Client: The target is a WYL domain-containing protein from Planctomycetota, and the stretch modelled may be only one domain of it. The binder is an antibody Fv, with VH and VL each numbered sequentially from its first residue.
Target sequence: MTTLTLDPVNSTTPAMVTSPRRRKAPTPQQMLRIAMLDSDQWAVELDYADSKGKRTRRTVSPIRFSTPDRFLGLCLCREQPRQFYLDRCSNIRIVRSDDIIMPVAMVQLDD
Starting VH and VL: VH: EVQLVESGGGVVQPGGSLRLSCVASGFTFSSFEMNWVRQAPGKGLEWVAFVSVDGSFTYYAESVRGRFTISRDDSKNTVFLQMDSLRPEDTAIYYCAKDGPYYSDEIPELPLEHWGQGTLVTVSS VL: QSALTQPASVSGSPGQSITISCTGTTSIVAKHIPVSWYQQHPGKAPKAIIFDNSKRPSGISNRFSGSKFGNTASLTISGLQAEDEADYYCAAWISATKFLFGGGTKVTVL

This is the structural model for those sequences.
């Protein structure tokens, strides 16, 4: 049995240092997993490039990973489930579900 | 034609184990998410387990978490359910079910698109 | 957490229309999760009849229609026929560990 492992908690990257500074912010995969495991409390906001390259800002309730690079999520802007390719996502941040006011606008972004 | 054929059901005592198999045909097995769903006698449907297309993600209902393990072998077009520490409340018909495709952001998820005919598991002393 | 609530039974005469409700009681996110519907004849496996609230898989009669407003999804069967007598379940993914079926509705054709 194989399960997806999100980025290792104890990264082995060469940039790891002994200074008192903390590790970098959560990875995109870690943020999606947090929101997937507790969708009553968390969702994500992200910028997404569709298959035609159009970029929009969306609020998404992630449901599950399909592959390490792709996840199923409820797009609250469209109120429909969609597949999201992780390499087309940027600026991912966790938001509280209680702070989401429906309807959520899908904001067109400039390149 | 999509076909899903479950096997491995039977009678087992509480605390026992069983391994269910579901052999798939009529579609590219490695491209689709797979599920187990059960139905206790006279009762409704209960989703049990999910495995992602590459097998890297698995999810379970709380009622079976820690006791059941879903897996897949794409070379055999087969999804498995290993059931350990079985309880009388696990008595049910167990169905294998295929989710629909998600190849673009224009095609929404179609959960449990196709179902097998099920295999009966009875847990009793 | 709350289940998806369906009436236990609904009946109708041949040719009439009936509607089955499916109501969730969970968070604002669950209110926007799309619903699918499954038909199960006695002794048979379930069959998907509606997905994404209102879409029909290939081969499903247009007598079956679905809708959803807020926390309530509805399945409507028009032109009721004897073969529509079955159990009907709504269902939805609402988190990685929560795929919920409704309790099921037995449809009786009088």
């Amino acid at each position: 049995m194989t399960t997806l492992t999100l980025d290792p908690v104890n990264s082995t990257t060469p940039a790891m240092v002994t200074s008192p500074r903390r590790r970098k912010a959560p990875t995109p995969q870690q943020m999606l997993r947090i929101a997937m495991l507790d969708s009553d409390q968390w969702a994500v906001e992200l910028d997404y490039a569709d298959s035609k390259g159009k970029r929009t800002r969306r609020t998404v309730s992630p449901i599950r990973f399909s592959t390490p690079d792709r996840f199923l999520g409820l797009c609250l802007c469209r109120e429909q489930p969609r597949q999201f390719y992780l390499d087309r996502c940027s600026n991912i941040r966790i938001v509280r579900s209680d702070d989401i006011i429906m309807p959520v606008a899908m904001v067109q972004l400039d390149d | 034609e999509v076909q899903l054929v479950e096997s491995g059901g039977g009678v087992v005592q509480p605390g026992g184990s069983l391994r269910l198999s579901c052999v798939a045909s009529g579609f590219t097995f490695s491209s689709f998410e797979m599920n187990w769903v059960r139905q206790a006698p006279g009762k409704g449907l209960e989703w049990v387990a999910f495995v992602s297309v590459d097998g890297s993600f698995t999810y379970y209902a709380e009622s079976v978490r820690g006791r059941f393990t879903i897996s897949r072998d794409d070379s055999k077009n087969t999804v498995f359910l290993q059931m350990d520490s079985l309880r009388p409340e696990d008595t049910a018909i167990y169905y294998c079910a295929k989710d629909g495709p998600y190849y673009s952001d224009e095609i929404p998820e179609l959960p449990l698109e196709h179902w097998g005919q099920g295999t009966l598991v009875t847990v009793s002393s | 957490q709350s289940a998806l609530t369906q009436p236990a039974s609904v009946s109708g005469s041949p040719g009439q229309s009936i509607t089955i409700s499916c109501t969730g009681t969970t968070s604002i996110v669950a209110k926007h999760i799309p619903v699918s519907w499954y038909q199960q004849h006695p002794g048979k496996a379930p069959k998907a009849i509606i997905f994404d609230n209102s879409k029909r898989p290939s081969g499903i009669s247009n007598r079956f229609s679905g809708s959803k407003f807020g926390n309530t999804a509805s399945l409507t069967i028009s032109g009721l026929q004897a073969e529509d007598e079955a159990d009907y379940y709504c269902a939805a993914w609402i988190s990685a560990t929560k795929f919920l079926f409704g309790g099921g509705t037995k449809v009786t054709v009088l």
Where does the antibody sit?

Consultant: Mostly on target strands, around R64 to T67, L72 and L74, and on the neighboring stretch from E79 to R82. Target helix residue M36 and loop residues L4, I100 and M102 add to the edges. The site mixes greasy patches with positive charge, R64 above all. In the starting design, VH E33, D99 and E109 form salt bridges with R64, while VH F57 packs against L4, F65, T67 and P68. VL covers M36, L74, E79 and M102. All of this, structures and rankings alike, is a model's prediction, not a laboratory result.

Client: The first mutant combines three changes: Y59S in CDR-H2 and Y102F in CDR-H3 of VH, and I33V in CDR-L1 of VL. How does it fare against the starting design?

Consultant: It is strongly disfavored by the calculation, so the start remains the best design so far. Before the changes, VH Y59 packs on target R64, VH Y102 on Q83 and VL I33 on L74. The mutant's placement is too uncertain to read new contacts. Serine offers R64 far less surface than tyrosine, which may matter, but the three effects can't be separated.

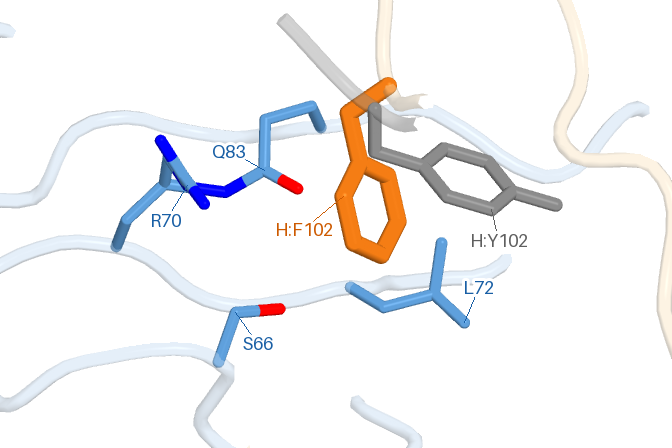
Close-up of VH Y102F, with the old side chain gray, the new one orange, and target residues S66, R70, L72 and Q83 blue. Throughout, dashed lines are the polar contacts of just the one model drawn; some don't hold up in repeat predictions, and the text doesn't count them.

Client: What about V29S alone, in CDR-L1 of VL?

Consultant: This mutant is inferior by the score, and the change is dropped. V29 only grazes target residues S39, S61, L74 and S97, and the model doesn't settle on a reliable position for the serine. A plausible reason is the loss of a small greasy contact near L74.

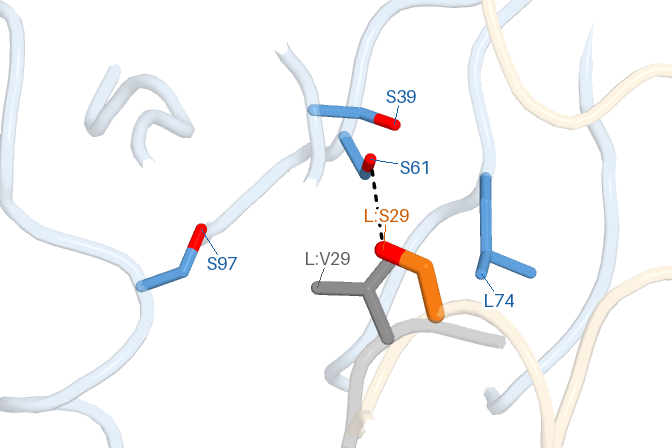
Close-up of VL V29S near target residues S39, S61, L74 and S97.

Client: Next, F57Y in CDR-H2 and Y103S in CDR-H3 of VH, joined with P34L in CDR-L1 of VL?

Consultant: The mutant underperforms in silico and isn't kept. F57 packs on L4, F65, T67 and P68 of the target, P34 packs on P81, and Y103 makes only slight contact with Y85. With no dependable pose for the mutant, the loss can't be pinned on any one change.

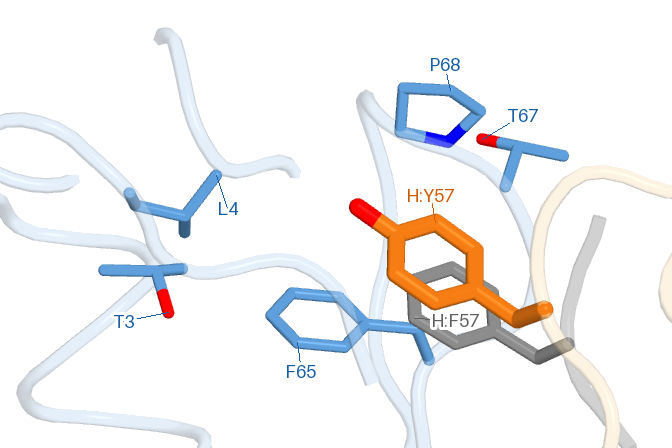
Close-up of VH F57Y near target residues T3, L4, F65, T67 and P68.

Client: And F50I in CDR-H2 plus Y103L in CDR-H3 of VH, with K31D in CDR-L1 of VL?

Consultant: The modelled interaction gets stronger, and all three changes carry forward in the best design so far. I50 still packs on target R64, as F50 did. L103 loses the faint touch on Y85, and VL residue 31 has no lasting contact either way. Elsewhere, VL I28 now packs on L76, while VL S27 loses a hydrogen bond to D40 and VL A96 its packing on M36. That mixed picture doesn't show which change helps.

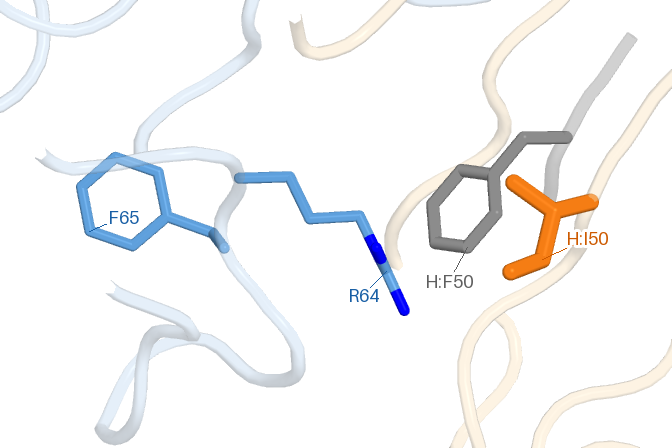
Close-up of VH F50I near target residues R64 and F65.

Client: From there, I50F returns VH position 50 to phenylalanine, alongside VH E109G in CDR-H3 and VL V29I in CDR-L1. What happens?

Consultant: The calculation disfavors this mutant, so I50, E109 and V29 stay. E109 had both a salt bridge with target R64 and packing on L72, and glycine has no side chain to supply either. That may contribute, but the other two changes came along, and the mutant's pose is unreliable.

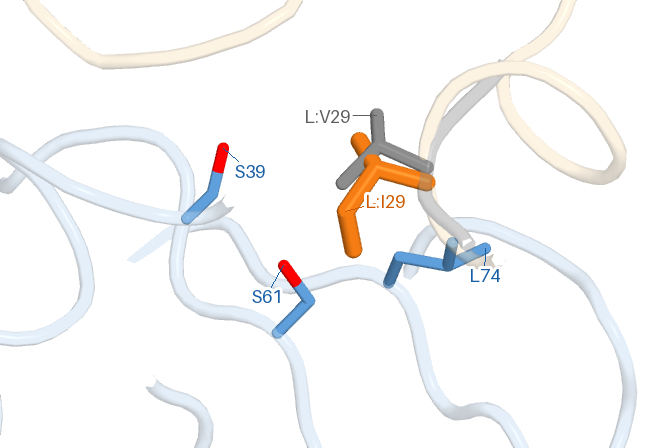
Close-up of VL V29I near target residues S39, S61 and L74.

Client: Then G55N by itself, in CDR-H2 of VH?

Consultant: It comes out inferior by the score and is set aside. Neither G55 nor N55 holds a stable contact with the target, so the contacts leave the drop unexplained.

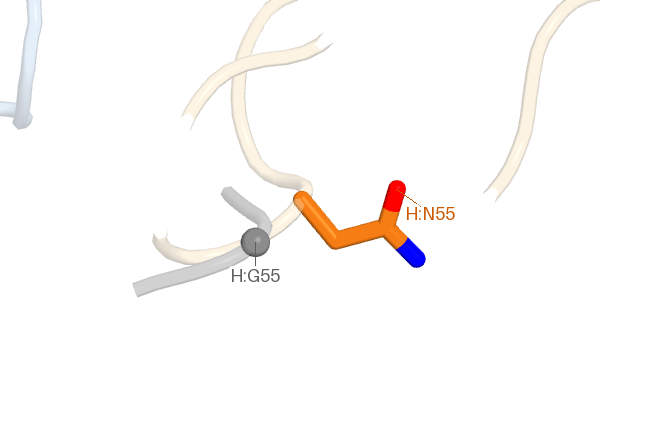
Close-up of VH G55N, with no target residue close enough to be drawn.

Client: Consider I107L in CDR-H3 of VH, together with I28P and P34V, both in CDR-L1 of VL.

Consultant: Predicted binding weakens, and none of the three is adopted. VL I28 packs on target residues L76, I100 and M102, VL P34 packs on P81, and VH I107 lightly touches P81 and R82. Proline at 28 may cover the greasy patch less well than isoleucine, but the trio doesn't isolate that, and its modelled position isn't trustworthy.

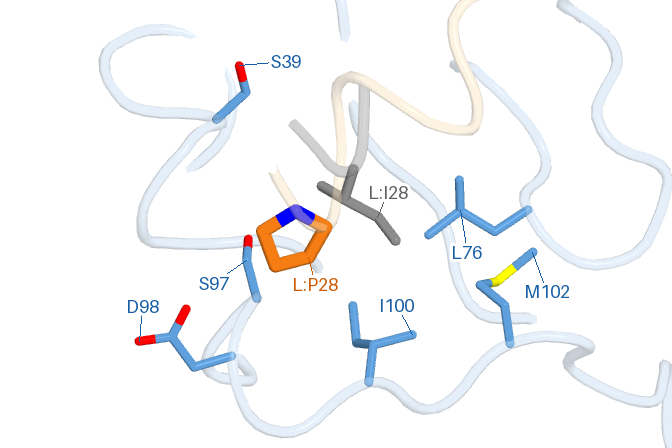
Close-up of VL I28P near target residues S39, L76, S97, D98, I100 and M102.

Client: How about T97S, a single change in CDR-L3 of VL?

Consultant: It scores level with the best design so far, which therefore stays unchanged. T97 packs on target N10, and the smaller S97 keeps no lasting contact. That contact seems to count for little in the prediction.

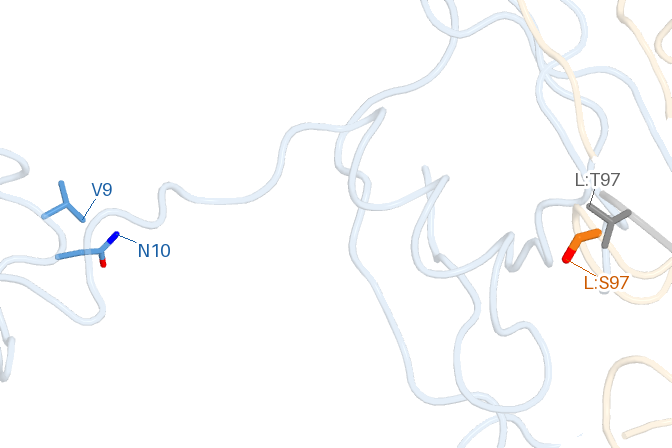
Close-up of VL T97S near target residues V9 and N10.

Client: Now Y59G alone, in CDR-H2 of VH?

Consultant: The mutant is far inferior by the score, and Y59 stays. Its side chain packs on target R64 and hydrogen-bonds to the backbone of F65. Glycine can do neither, which likely accounts for much of the loss, though the mutant itself has no well-defined pose.

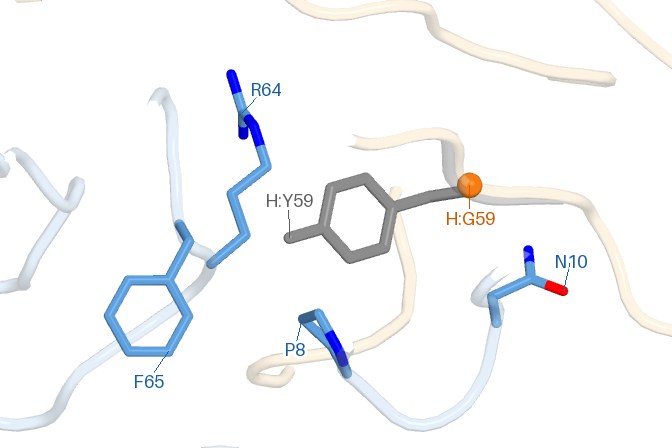
Close-up of VH Y59G, the mutant laid onto the earlier design's pose, near target residues P8, N10, R64 and F65.

Client: And D105G plus P108G, both in CDR-H3 of VH, with P34L in CDR-L1 of VL?

Consultant: This one underperforms in silico by a wide margin and is rejected. D105 packs on target Y48 and uses its own backbone to hydrogen-bond R82. P108 brushes P81 and R82, and VL P34 packs on P81. Two glycines remove side-chain surface and may loosen the loop, but the combination hides each change's share, and the new contacts can't be read.

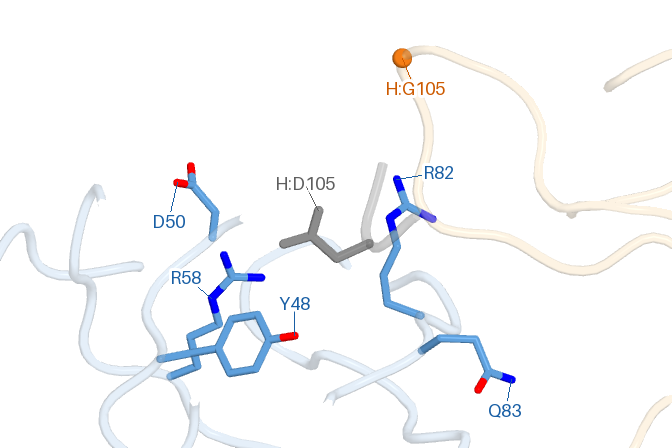
Close-up of VH D105G, the mutant laid onto the earlier design's pose, near target residues Y48, D50, R58, R82 and Q83.

Client: What do T58N in CDR-H2 and E106D in CDR-H3 of VH do alongside H32L in CDR-L1 of VL?

Consultant: Together they are heavily disfavored by the calculation, and the best design so far stands. VL H32 hydrogen-bonds to target E79 and packs on E79 and M102; leucine could still pack but not make that hydrogen bond. VH E106 has a salt bridge with R78, though it also lies near the like-charged D50. VH T58 has no steady contact. The mutant's pose is too doubtful to apportion the loss.

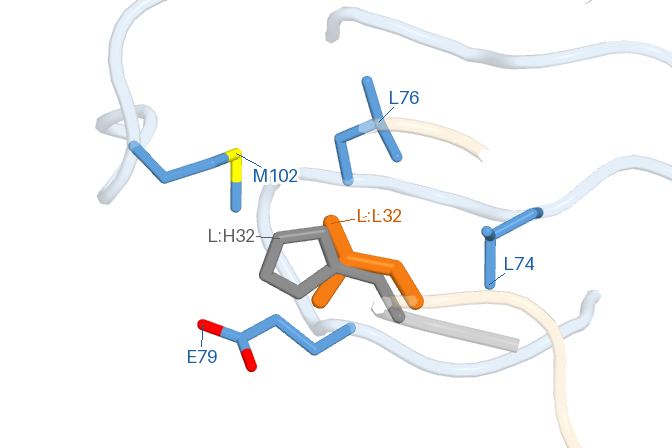
Close-up of VL H32L near target residues L74, L76, E79 and M102.

Client: E109Y, on its own in CDR-H3 of VH?

Consultant: It outperforms the best design so far in silico, so Y109 is carried forward. E109's salt bridge with target R64 gives way to a hydrogen bond, packing on L72 remains, and packing on P81 is added. The larger aromatic surface probably offsets the lost charge pairing.

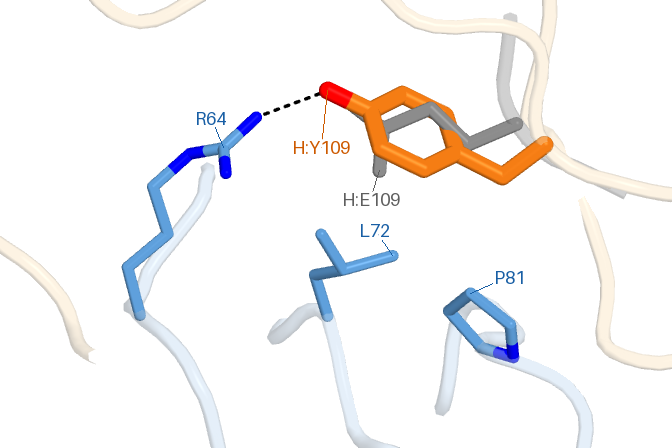
Close-up of VH E109Y near target residues R64, L72 and P81.

Client: Back to VH position 59, this time with Y59I?

Consultant: The modelled interaction gets much weaker, and Y59 is retained. Isoleucine is greasy and fairly bulky, yet it can't replace the tyrosine's hydrogen bond to the backbone of target F65, and it lacks an aromatic ring to lay against R64. Either could explain the result; no reliable pose shows which.

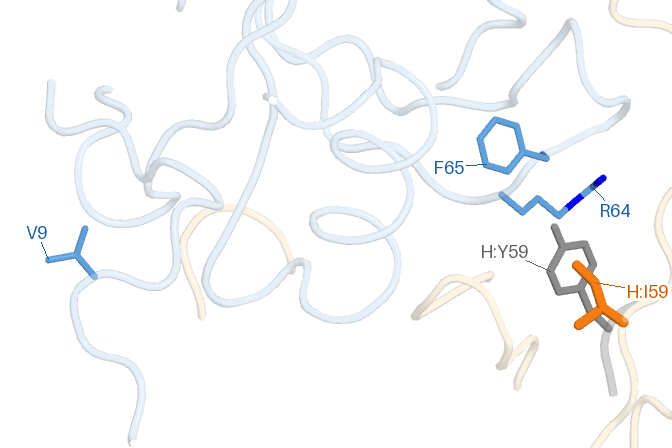
Close-up of VH Y59I near target residues V9, R64 and F65.

Client: S52G in CDR-H2 of VH?

Consultant: It is inferior by the score and not carried forward. S52 packs on target S66, and its side chain hydrogen-bonds to that residue's backbone; G52 only skims S66. Losing the hydroxyl is the likeliest local cause. The model also loses VL I33's packing on L74 and VL P34's on Q80, while VL V29 gains packing on S61 and VH D105 ends up near the like-charged D50.

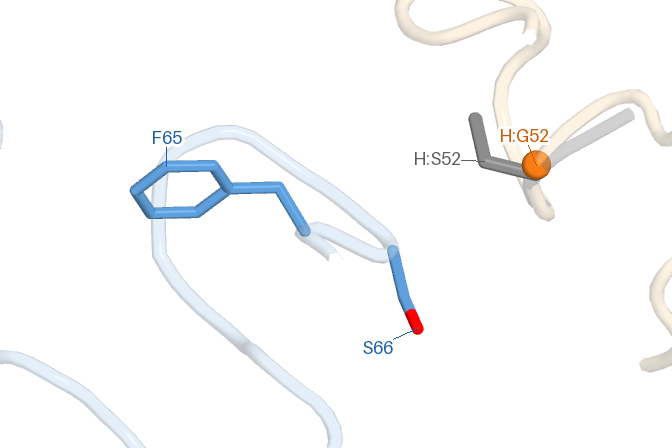
Close-up of VH S52G near target residues F65 and S66.

Client: Next come three VH changes: F57Y in CDR-H2, with S104D and Y109E in CDR-H3.

Consultant: The calculation disfavors the set, leaving F57, S104 and Y109 in place. Y57 keeps the packing on target residues F65, T67 and P68. D104 gains a hydrogen bond to Y48 and a salt bridge with R88, and D105 gains one with R78. Against that, E109 keeps its packing on L72 and P81 but loses the hydrogen bond to R64, and Y102 loses one to S66. The new charge pairs evidently don't make up for the whole set of changes, but no single change can be blamed.

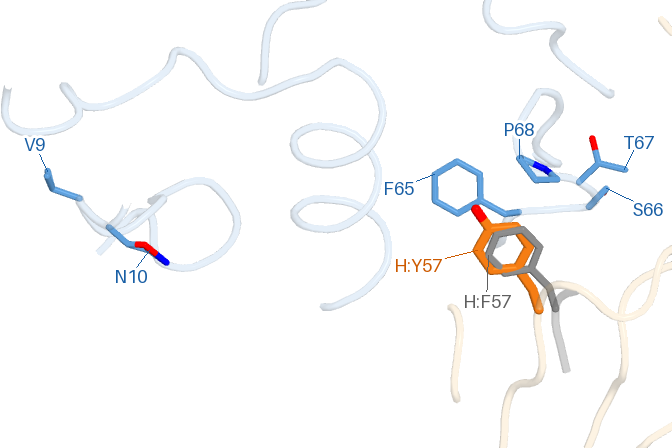
Close-up of VH F57Y near target residues V9, N10, F65, S66, T67 and P68.

Client: And S52D, again at VH position 52?

Consultant: It falls far below the best design so far by the score, so S52 stays. The serine's packing and hydrogen bond at target S66 are no longer resolved with confidence. Aspartate is larger and negatively charged, and this spot probably suits a small, neutral side chain.

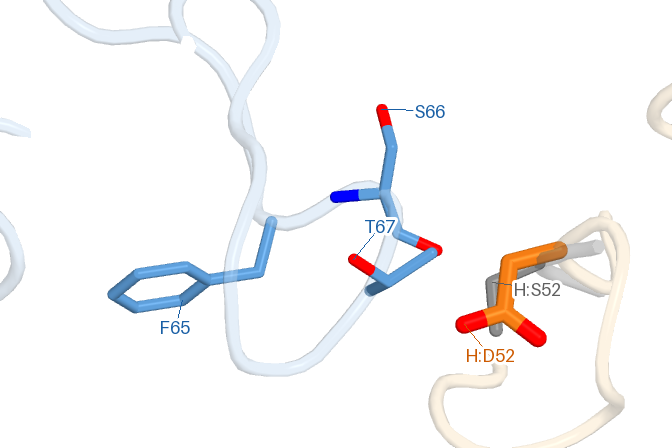
Close-up of VH S52D near target residues F65, S66 and T67.

Client: Then P111Y, late in CDR-H3 of VH?

Consultant: The mutant is far superior by the score, and Y111 joins the best design so far. Neither P111 nor Y111 steadily contacts the target, but the whole pose shifts. VH D105 moves its backbone hydrogen bond from target R82 to Q83, E106 gains a backbone-to-backbone one with Q83, and P108 packs on L72. Y102's hydrogen bond to S66 and Y109's to R64 are lost. An indirect effect through the loop is possible, but the contacts don't establish it.

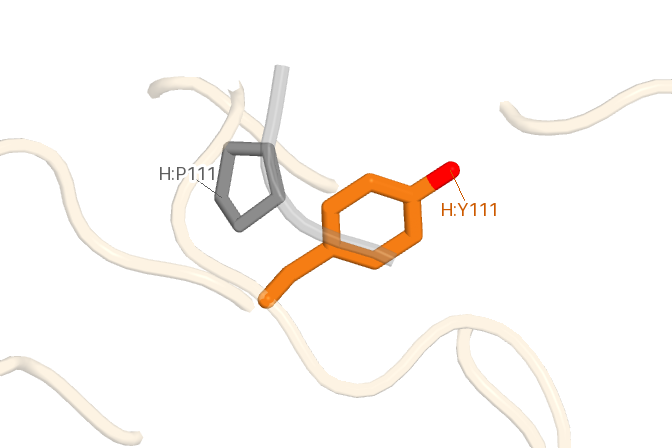
Close-up of VH P111Y, with no target residue close enough to be drawn.

Client: Which design ends up on top?

Consultant: The one carrying VH F50I+Y103L+E109Y+P111Y and VL K31D, predicted to be far better than the start.
Final VH and VL: VH: EVQLVESGGGVVQPGGSLRLSCVASGFTFSSFEMNWVRQAPGKGLEWVAIVSVDGSFTYYAESVRGRFTISRDDSKNTVFLQMDSLRPEDTAIYYCAKDGPYLSDEIPYLYLEHWGQGTLVTVSS VL: QSALTQPASVSGSPGQSITISCTGTTSIVADHIPVSWYQQHPGKAPKAIIFDNSKRPSGISNRFSGSKFGNTASLTISGLQAEDEADYYCAAWISATKFLFGGGTKVTVL

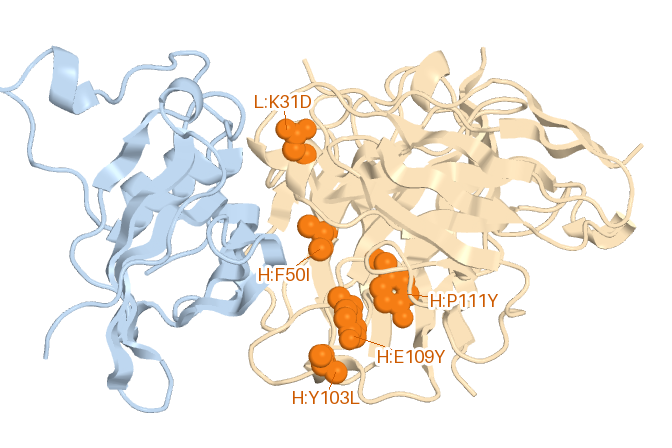
The whole final complex, with the target pale blue, the binder pale orange, and the side chains that differ from the start as orange spheres.

Client: So what does this target want from a binder?

Consultant: The predictions favor a VH that surrounds target R64 with acids and flat or greasy surface: E33 and D99 form salt bridges, while I50 and Y59 pack. Y59 is the clearest requirement, since glycine and isoleucine each fail badly alone, and serine does so in company. Position 52 wants a small, neutral side chain with a hydroxyl; glycine is worse and aspartate much worse. Phenylalanine at 57 covers L4, F65, T67 and P68, and tyrosine there appears only in losing combinations, so its own effect is open.

In CDR-H3, tyrosine beats glutamate at 109 when tested alone, although its R64 hydrogen bond is absent from the final pose. Tyrosine at 111 helps greatly without touching the target, a reminder that contacts aren't the whole story. D105 and E106 reach Q83 through their backbones, E106 also pairs with R82, and P108 packs nearby.

On VL, greasy I28 and I33 suit L76, L74, I100 and M102, H32 suits E79, and P34 suits P81. Their replacements were tried only in groups, so those preferences are tentative. Serine at 29 is best avoided, as is asparagine at VH 55, while VL 97 tolerates serine. Extra charge is no sure gain: new salt bridges in CDR-H3 came with a worse prediction.